Student: The target is a SAV-6107-like HEPN domain-containing protein from Longimicrobium.

Target sequence: MNERINALIQMGRLVAHEAPDEEIAGVWENAVEAWTDASLTIRSANRRLTSAYDAGRIAVLAVVRAANLRVRAQNHHEVTLATAGLLAGGELQGMLQEFQALRLERVQIEYGWRTRASAADVERATAAVGGIMKLAAGWISTRRPLVVLVRLP

Starting nanobody, numbered sequentially: QVQLQESGGGLVQAGGSLRLSCAASRSDVRFSVANWYRQPPGMQRELVATIDFVDLIIYADSVKGRFTISRDRARNTVYLQMNSLKPEDTGVYYCNADLFWRGTYKVYEYWGQGTQVTVSS

Backbone model:
């Protein structure tokens, strides 16, 4: 187990959690639901963007859960991304770093009293999240081959 | 080819301070995870502090409250501010990092060559 993951467990920010296959599949299904919501063109760009970020976050949570870990921290999102990056490494770690950068850029744009997502913002977010979800599904399927993951549309 | 360049080590009296730096030699990489390790004389290398791409920071118990890890994204540099130094902090300090290559999303691990820190009583 990675030294950083061990440290997070010692600090109580991660805990061991024996996750049944159906629990992991359920978390994944929630990610696909959010992904589907991001595709609904009748919704505002702001709501589509929020749904895309939710899809990415929940998909990454499924990765952490597939490793029999649960996040217990105030900065849940950051610990989830960091943990999934350490577990999977490689391209997924890099894509998660880019995903966090896109999230932070969006917060900087919204520092004023009004915010409007553009169609380009939604496209960038969904492209990044789509890639993350494909890699996450592959990682989960390799580690937990009996988990049945709902396919991305 | 990228190198991690450590600097800031030296000899200091107990109670003193030092600031270590670790710089990545290329502008097209970023720190994904940065670690400071130390190897005391005759002992095994141990983790001192770590910071990642979400700025989650972890310290060894022995240095909490005395050491501060930080980063400067513009300079591609990670720092270790070491205050209230003790003779027990003596050792070779190594920068270790996962560096993120922006063009390919690839992440690779690198080690610095180490910098000596000596704390006299």
């Amino acid at each position: 187990m990675n030294e950083r993951i061990n440290a997070l467990i010692q600090m109580g920010r991660l805990v061991a959690h024996e996750a049944p296959d159906e629990e992991i599949a359920g978390v994944w299904e929630n990610a696909v639901e959010a992904w589907t919501d991001a595709s609904l063109t009748i919704r505002s760009a702001n709501r589509r963007l929020t749904s895309a970020y939710d899809a990415g976050r929940i998909a990454v949570l499924a990765v952490v859960r597939a490793a029999n870990l649960r996040v217990r921290a105030q900065n849940h999102h950051e610990v989830t991304l960091a943990t999934a990056g350490l577990l999977a490494g490689g391209e997924l770690q890099g894509m998660l770093q880019e995903f966090q950068a896109l999230r932070l850029e969006r917060v900087q744009i919204e520092y004023g009293w009004r915010t409007r997502a553009s169609a380009a913002d939604v496209e960038r977010a969904t492209a990044a999240v789509g890639g993350i979800m494909k890699l996450a599904a592959g990682w989960i399927s390799t580690r937990r081959p009996l988990v049945v993951l709902v396919r991305l549309p | 080819q990228v190198q991690l360049q450590e600097s800031g080590g030296g000899l200091v009296q107990a109670g003193g301070s030092l600031r270590l730096s670790c710089a990545a030699s290329r502008s097209d990489v970023r720190f994904s995870v940065a670690n400071w390790y130390r190897q005391p004389p005759g002992m095994q290398r141990e983790l001192v502090a770590t910071i990642d791409f979400v700025d989650l920071i972890i310290y060894a118990d022995s240095v909490k409250g005395r050491f501060t890890i930080s980063r400067d994204r513009a300079r591609n540099t990670v720092y270790l501010q070491m205050n209230s130094l003790k003779p027990e902090d003596t050792g070779v300090y190594y920068c270790n990092a996962d560096l993120f290559w922006r063009g390919t999303y690839k992440v690779y691990e690198y080690w610095g060559q180490g910098t000596q820190v000596t704390v006299s009583s």

Tutor: All the structures and binding effects here come from computation, not measurement.

Student: The first trial is R30E, in the binder's CDR1, where the arginine only grazes target Q97. What does reversing the charge do?

Tutor: The design is predicted to bind more tightly, so R30E is carried into the parent, our best design so far. The glutamate also just grazes Q97, and the contacts don't explain the gain.

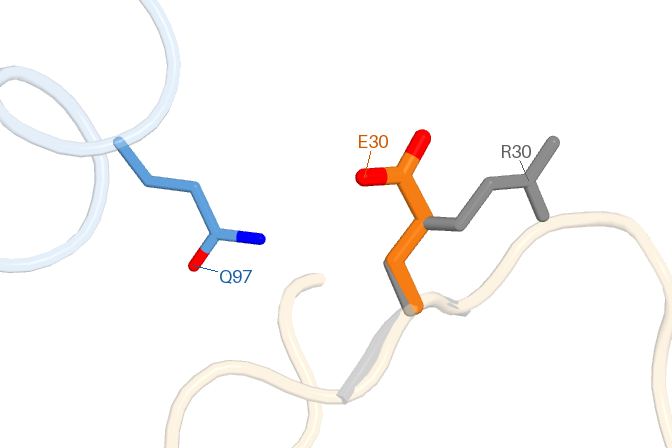
R30E beside target Q97, with the old side chain gray, the new one orange and target residues blue. These views use one predicted model apiece and draw its polar contacts as dashes; the discussion ignores those that don't recur across predictions.

Student: Nearby, binder S32 hydrogen-bonds to target Q93 and Q97. What about S32G?

Tutor: Predicted binding is much weaker, and the serine stays. Glycine has no hydroxyl, and both hydrogen bonds give way to a faint contact with Q97. Those bonds probably help anchor CDR1.

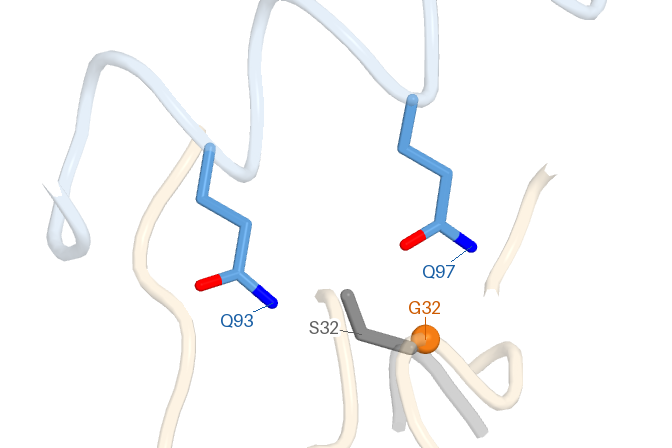
S32G with target Q93 and Q97.

Student: In CDR2, binder D52 lies against target R4 and forms a salt bridge with it. How does D52T fare?

Tutor: It is predicted to bind more tightly and joins the parent. The salt bridge goes, and threonine rests against target A82. Binder N35 now hydrogen-bonds to R4, V33 meets target L86, and F53 trades target Q100 for Q93. A neutral side chain may suit this largely nonpolar patch better, especially as R4 finds another partner.

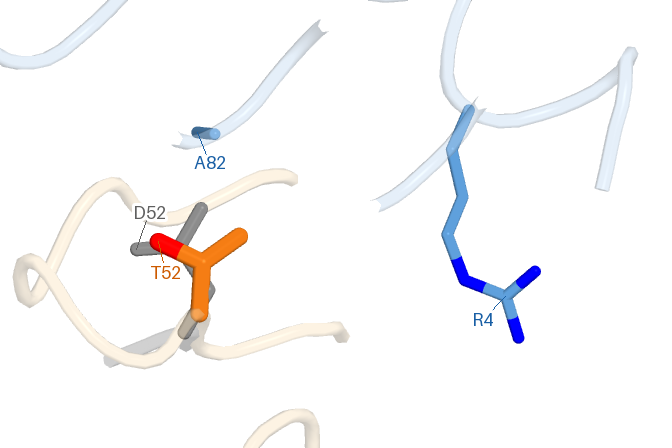
D52T with target R4 and A82.

Student: Binder V107, in CDR3, touches target Q93. What happens with V107K?

Tutor: The model has it binding more weakly, so valine is kept. Lysine reaches target G89 and G90 as well as Q93, but forms no salt bridge. It may be bringing a charge to the interface with nothing to offset it.

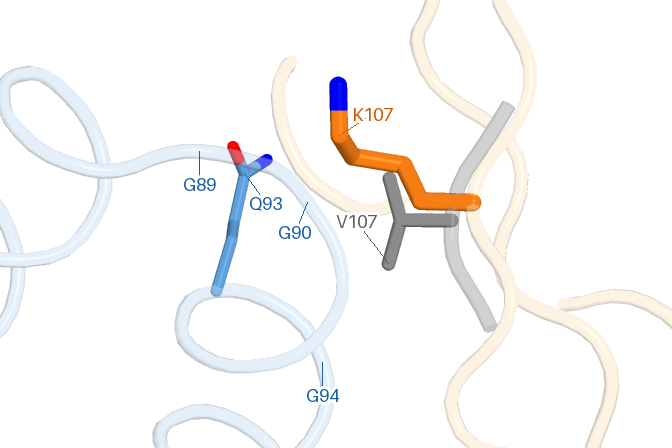
V107K with target G89, G90, Q93 and G94.

Student: Binder F53, in CDR2, nestles among target L81, A82, Q93, L96 and Q97. And if the change is F53Q?

Tutor: Weaker binding is predicted, and the parent stands. Glutamine hydrogen-bonds to the L81 backbone and still touches Q93 and Q97, but loses the packing against L81, A82 and L96. A hydrogen bond seems a poor substitute for a ring covering that hydrophobic surface.

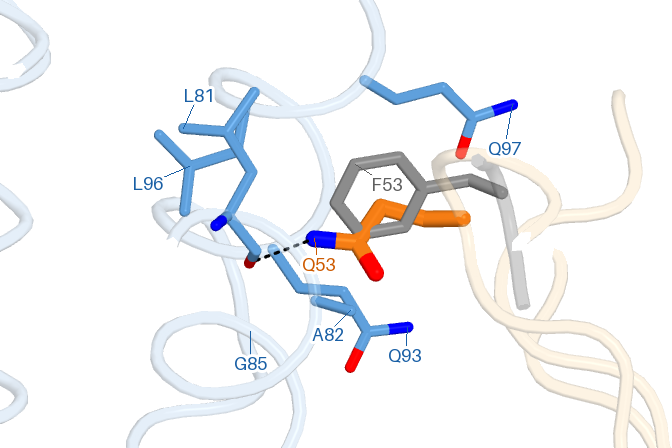
F53Q with target L81, A82, G85, Q93, L96 and Q97.

Student: Binder F31, in CDR1, makes a backbone hydrogen bond to target Q97. Does F31I matter?

Tutor: It is predicted to bind more weakly and is dropped. The hydrogen bond is lost, leaving only slight contact with Q97, and binder F53 comes away from target A82. Since the bond involves the backbone, the effect is probably indirect: the ring may support a loop shape that branched isoleucine does not.

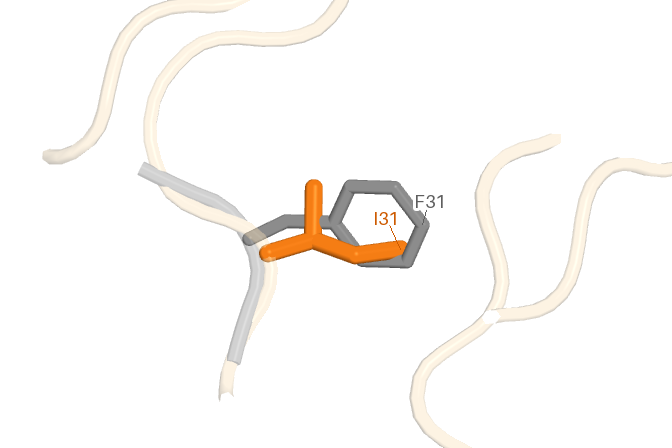
F31I, with no target residue close enough to be drawn.

Student: Back to binder S32 and its hydrogen bonds to target Q93 and Q97. What does S32I give?

Tutor: A design expected to bind far more weakly, so serine remains. Isoleucine touches both glutamines but cannot hydrogen-bond through its side chain. Binder F31 also loses its bond to Q97, and F53 its contacts with target A82 and Q93. Together with the glycine result, this suggests the position needs a small polar group.

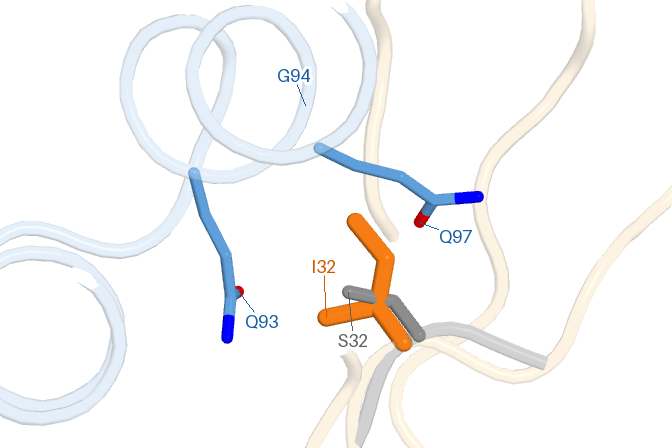
S32I with target Q93, G94 and Q97.

Student: What about F53W, replacing the binder ring that sits among target L81, A82, Q93, L96 and Q97?

Tutor: Predicted binding is about the same, and the parent keeps phenylalanine. Tryptophan preserves those contacts, adds target G85 and Q100, and hydrogen-bonds to the L96 backbone. Either aromatic ring apparently covers the hydrophobic patch well enough, and the extra contacts bring no clear benefit.

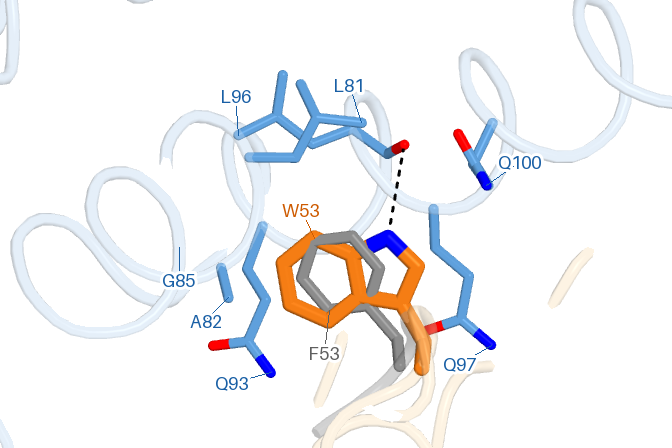
F53W with target L81, A82, G85, Q93, L96, Q97 and Q100.

Student: In the parent, binder D98 in CDR3 hydrogen-bonds to target Q93. How does D98R turn out?

Tutor: It is predicted to bind much more weakly and is set aside. Arginine finds no stable contact with the target, the binder shifts position, and its F31 loses the bond to target Q97. The short acidic side chain likely helps set the binder's orientation, though size and charge change together here, so either could be responsible.

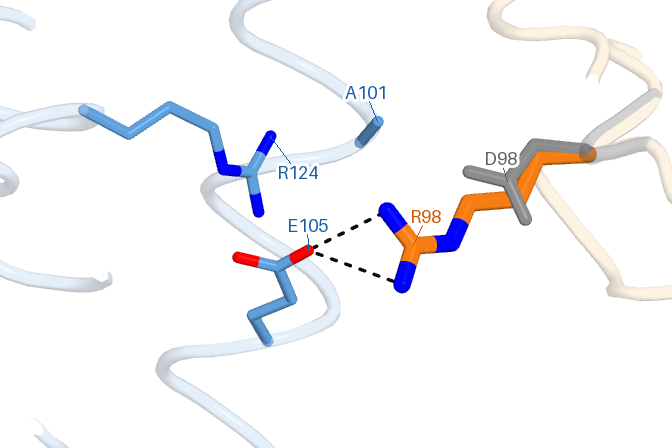
D98R, with the old binder laid onto the new pose and target A101, E105 and R124 drawn.

Student: Binder V54, in CDR2, fits against target E78, L81 and Q100. What does V54L do?

Tutor: The prediction is for far weaker binding, so valine stays. Leucine keeps those neighbours and adds target A82, but binder F53 loses A82 and binder L56 loses target V79. The longer side chain seems to disturb the packing on either side of it.

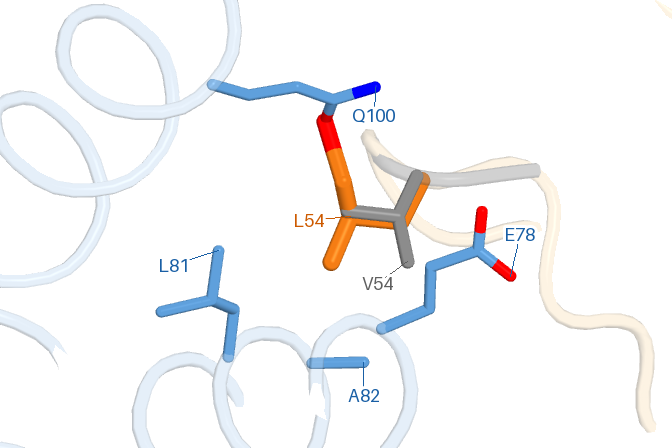
V54L with target E78, L81, A82 and Q100.

Student: Binder F100, in CDR3, lies against target G94 and Q97. What comes of F100K?

Tutor: This one is predicted to bind more tightly, and the parent now carries R30E/D52T/F100K. Lysine retains G94 and Q97 and forms a salt bridge with target E98. That pairing is the likely benefit, even though binder E30 now sits near the like charge of E98. Unlike the lysine tried at binder position 107, this one has an acidic partner.

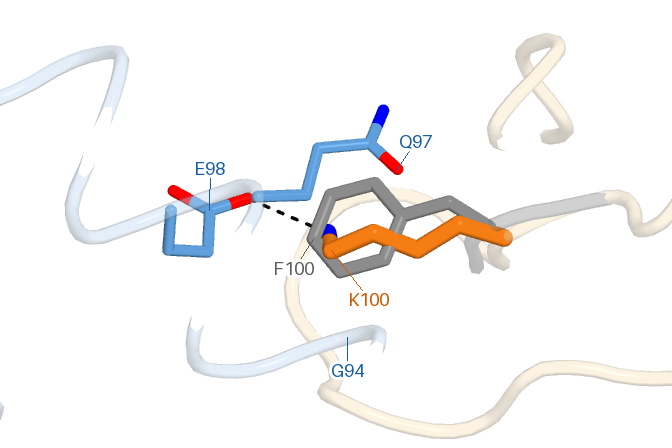
F100K with target G94, Q97 and E98.

Student: Also in CDR3, binder Y105 spans target E91, G94, M95 and E98. What is the effect of Y105G?

Tutor: Modelled binding is weaker, and tyrosine is retained. Glycine leaves only a marginal contact with G94. The ring's broad cover of this helix probably matters, and glycine may also make the loop floppier.

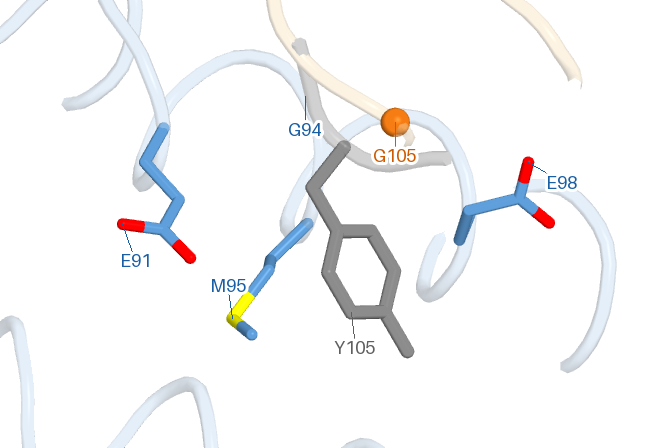
Y105G with target E91, G94, M95 and E98.

Student: Returning to binder V54, against target E78, L81 and Q100, what about V54Y?

Tutor: It is predicted to bind far more weakly, leaving the parent unchanged. Tyrosine adds target A82 and hydrogen-bonds to the backbone of L96 and Q97. However, binder T52 loses A82, F53 loses L81, and F31 loses its bond to Q97. As with leucine, a larger residue appears to gain contacts at its neighbours' expense.

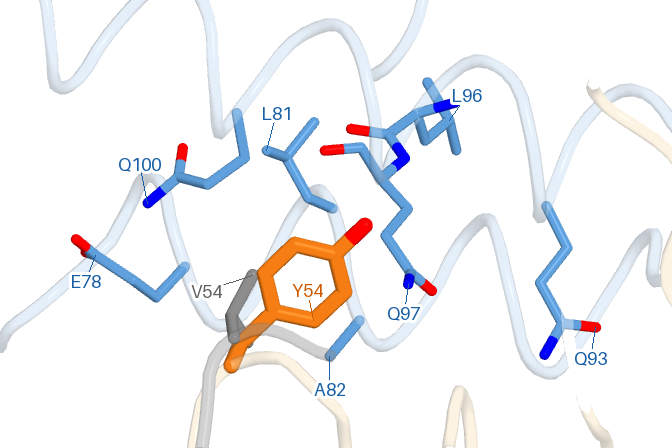
V54Y with target E78, L81, A82, Q93, L96, Q97 and Q100.

Student: And F31Y, at the binder residue with the backbone hydrogen bond to target Q97?

Tutor: There is essentially no change in predicted binding, so phenylalanine stays. Tyrosine keeps the hydrogen bond that isoleucine loses. This fits the idea that an aromatic ring here supports the loop, with the added hydroxyl making little difference.

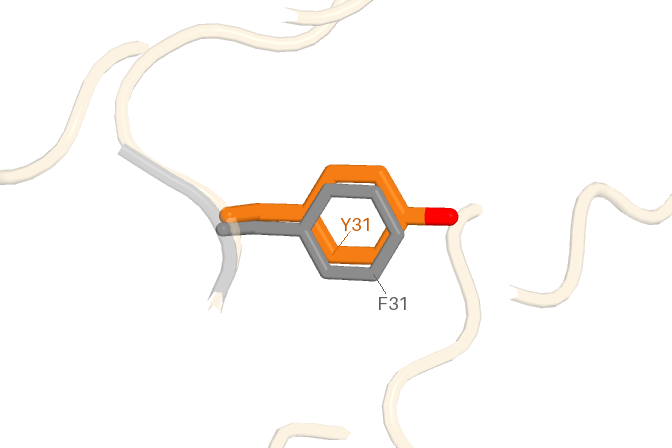
F31Y, with no target residue near enough to be drawn.

Student: Binder I58, in CDR2, contacts target R4, L8 and M11. How does I58Q compare?

Tutor: Much weaker binding is expected, and the change is discarded. Glutamine holds on to M11 alone. Binder N35 and T50 both lose target R4, which pairs with binder D98 instead, and binder F31 loses its bond to target Q97. Isoleucine's nonpolar fit against L8 and M11 likely steadies much of the interface.

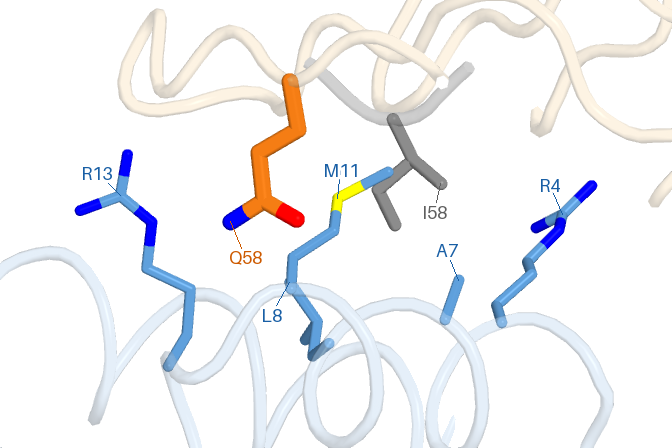
I58Q with target R4, A7, L8, M11 and R13.

Student: Binder N35, in CDR1, hydrogen-bonds to target R4. What happens with N35H?

Tutor: The design is predicted to bind more weakly, so asparagine is kept. Histidine still hydrogen-bonds to R4 and also lies against it, while binder Y37 gains a bond to R4 and F53 trades target Q93 for Q100. These contacts offer no clear explanation for the loss.

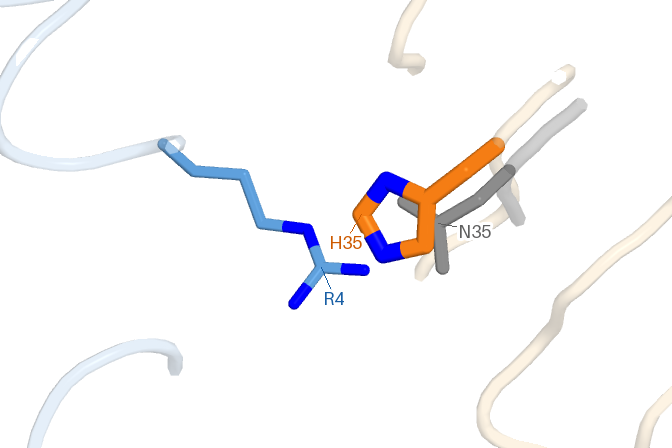
N35H with target R4.

Student: Which design comes out best overall?

Tutor: The one with R30E/D52T/F100K. It is predicted to bind far more tightly than the starting nanobody, and its interface is modelled with confidence.

Final sequence: QVQLQESGGGLVQAGGSLRLSCAASRSDVEFSVANWYRQPPGMQRELVATITFVDLIIYADSVKGRFTISRDRARNTVYLQMNSLKPEDTGVYYCNADLKWRGTYKVYEYWGQGTQVTVSS

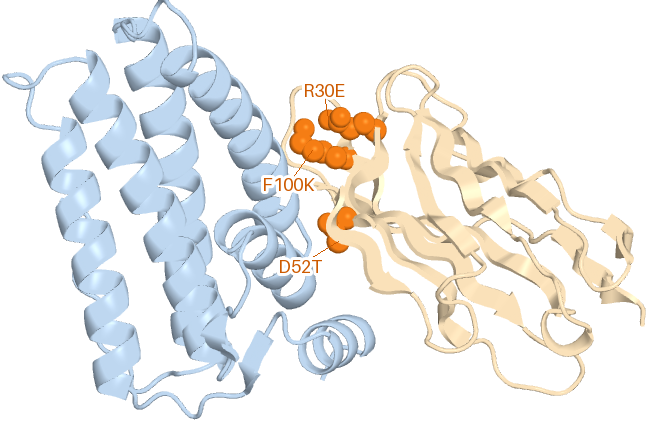
The whole final complex, with the target pale blue, the binder pale orange and the side chains that differ from the start as orange spheres.

Student: So what does this target want from a binder?

Tutor: The predictions favor a snug, mostly nonpolar CDR2. That means an aromatic residue at binder position 53 over target L81, A82 and L96, a compact valine at 54, and isoleucine at 58 against target L8 and M11. At binder position 52, threonine is preferred to aspartate, with binder N35 hydrogen-bonding to target R4.

Along the target helix bearing Q93 and Q97, they favor hydrogen bonds from binder S32 and D98, plus an aromatic residue at binder position 31, which seems to support the backbone bond to Q97. Binder K100 supplies a charge partner for target E98, and binder Y105 covers the surface around target M95. Glutamate is preferred to arginine at binder position 30, for no evident reason.

On the binder, the predictions argue most strongly against replacing S32 with a residue that cannot make its hydrogen bonds, enlarging V54, putting glutamine at 58 or putting arginine at 98. They also disfavor losing the rings at 31, 53 or 105, an unpaired lysine at 107, and histidine at 35. Extra contacts are a poor guide on this surface, especially when they displace those of neighbouring residues.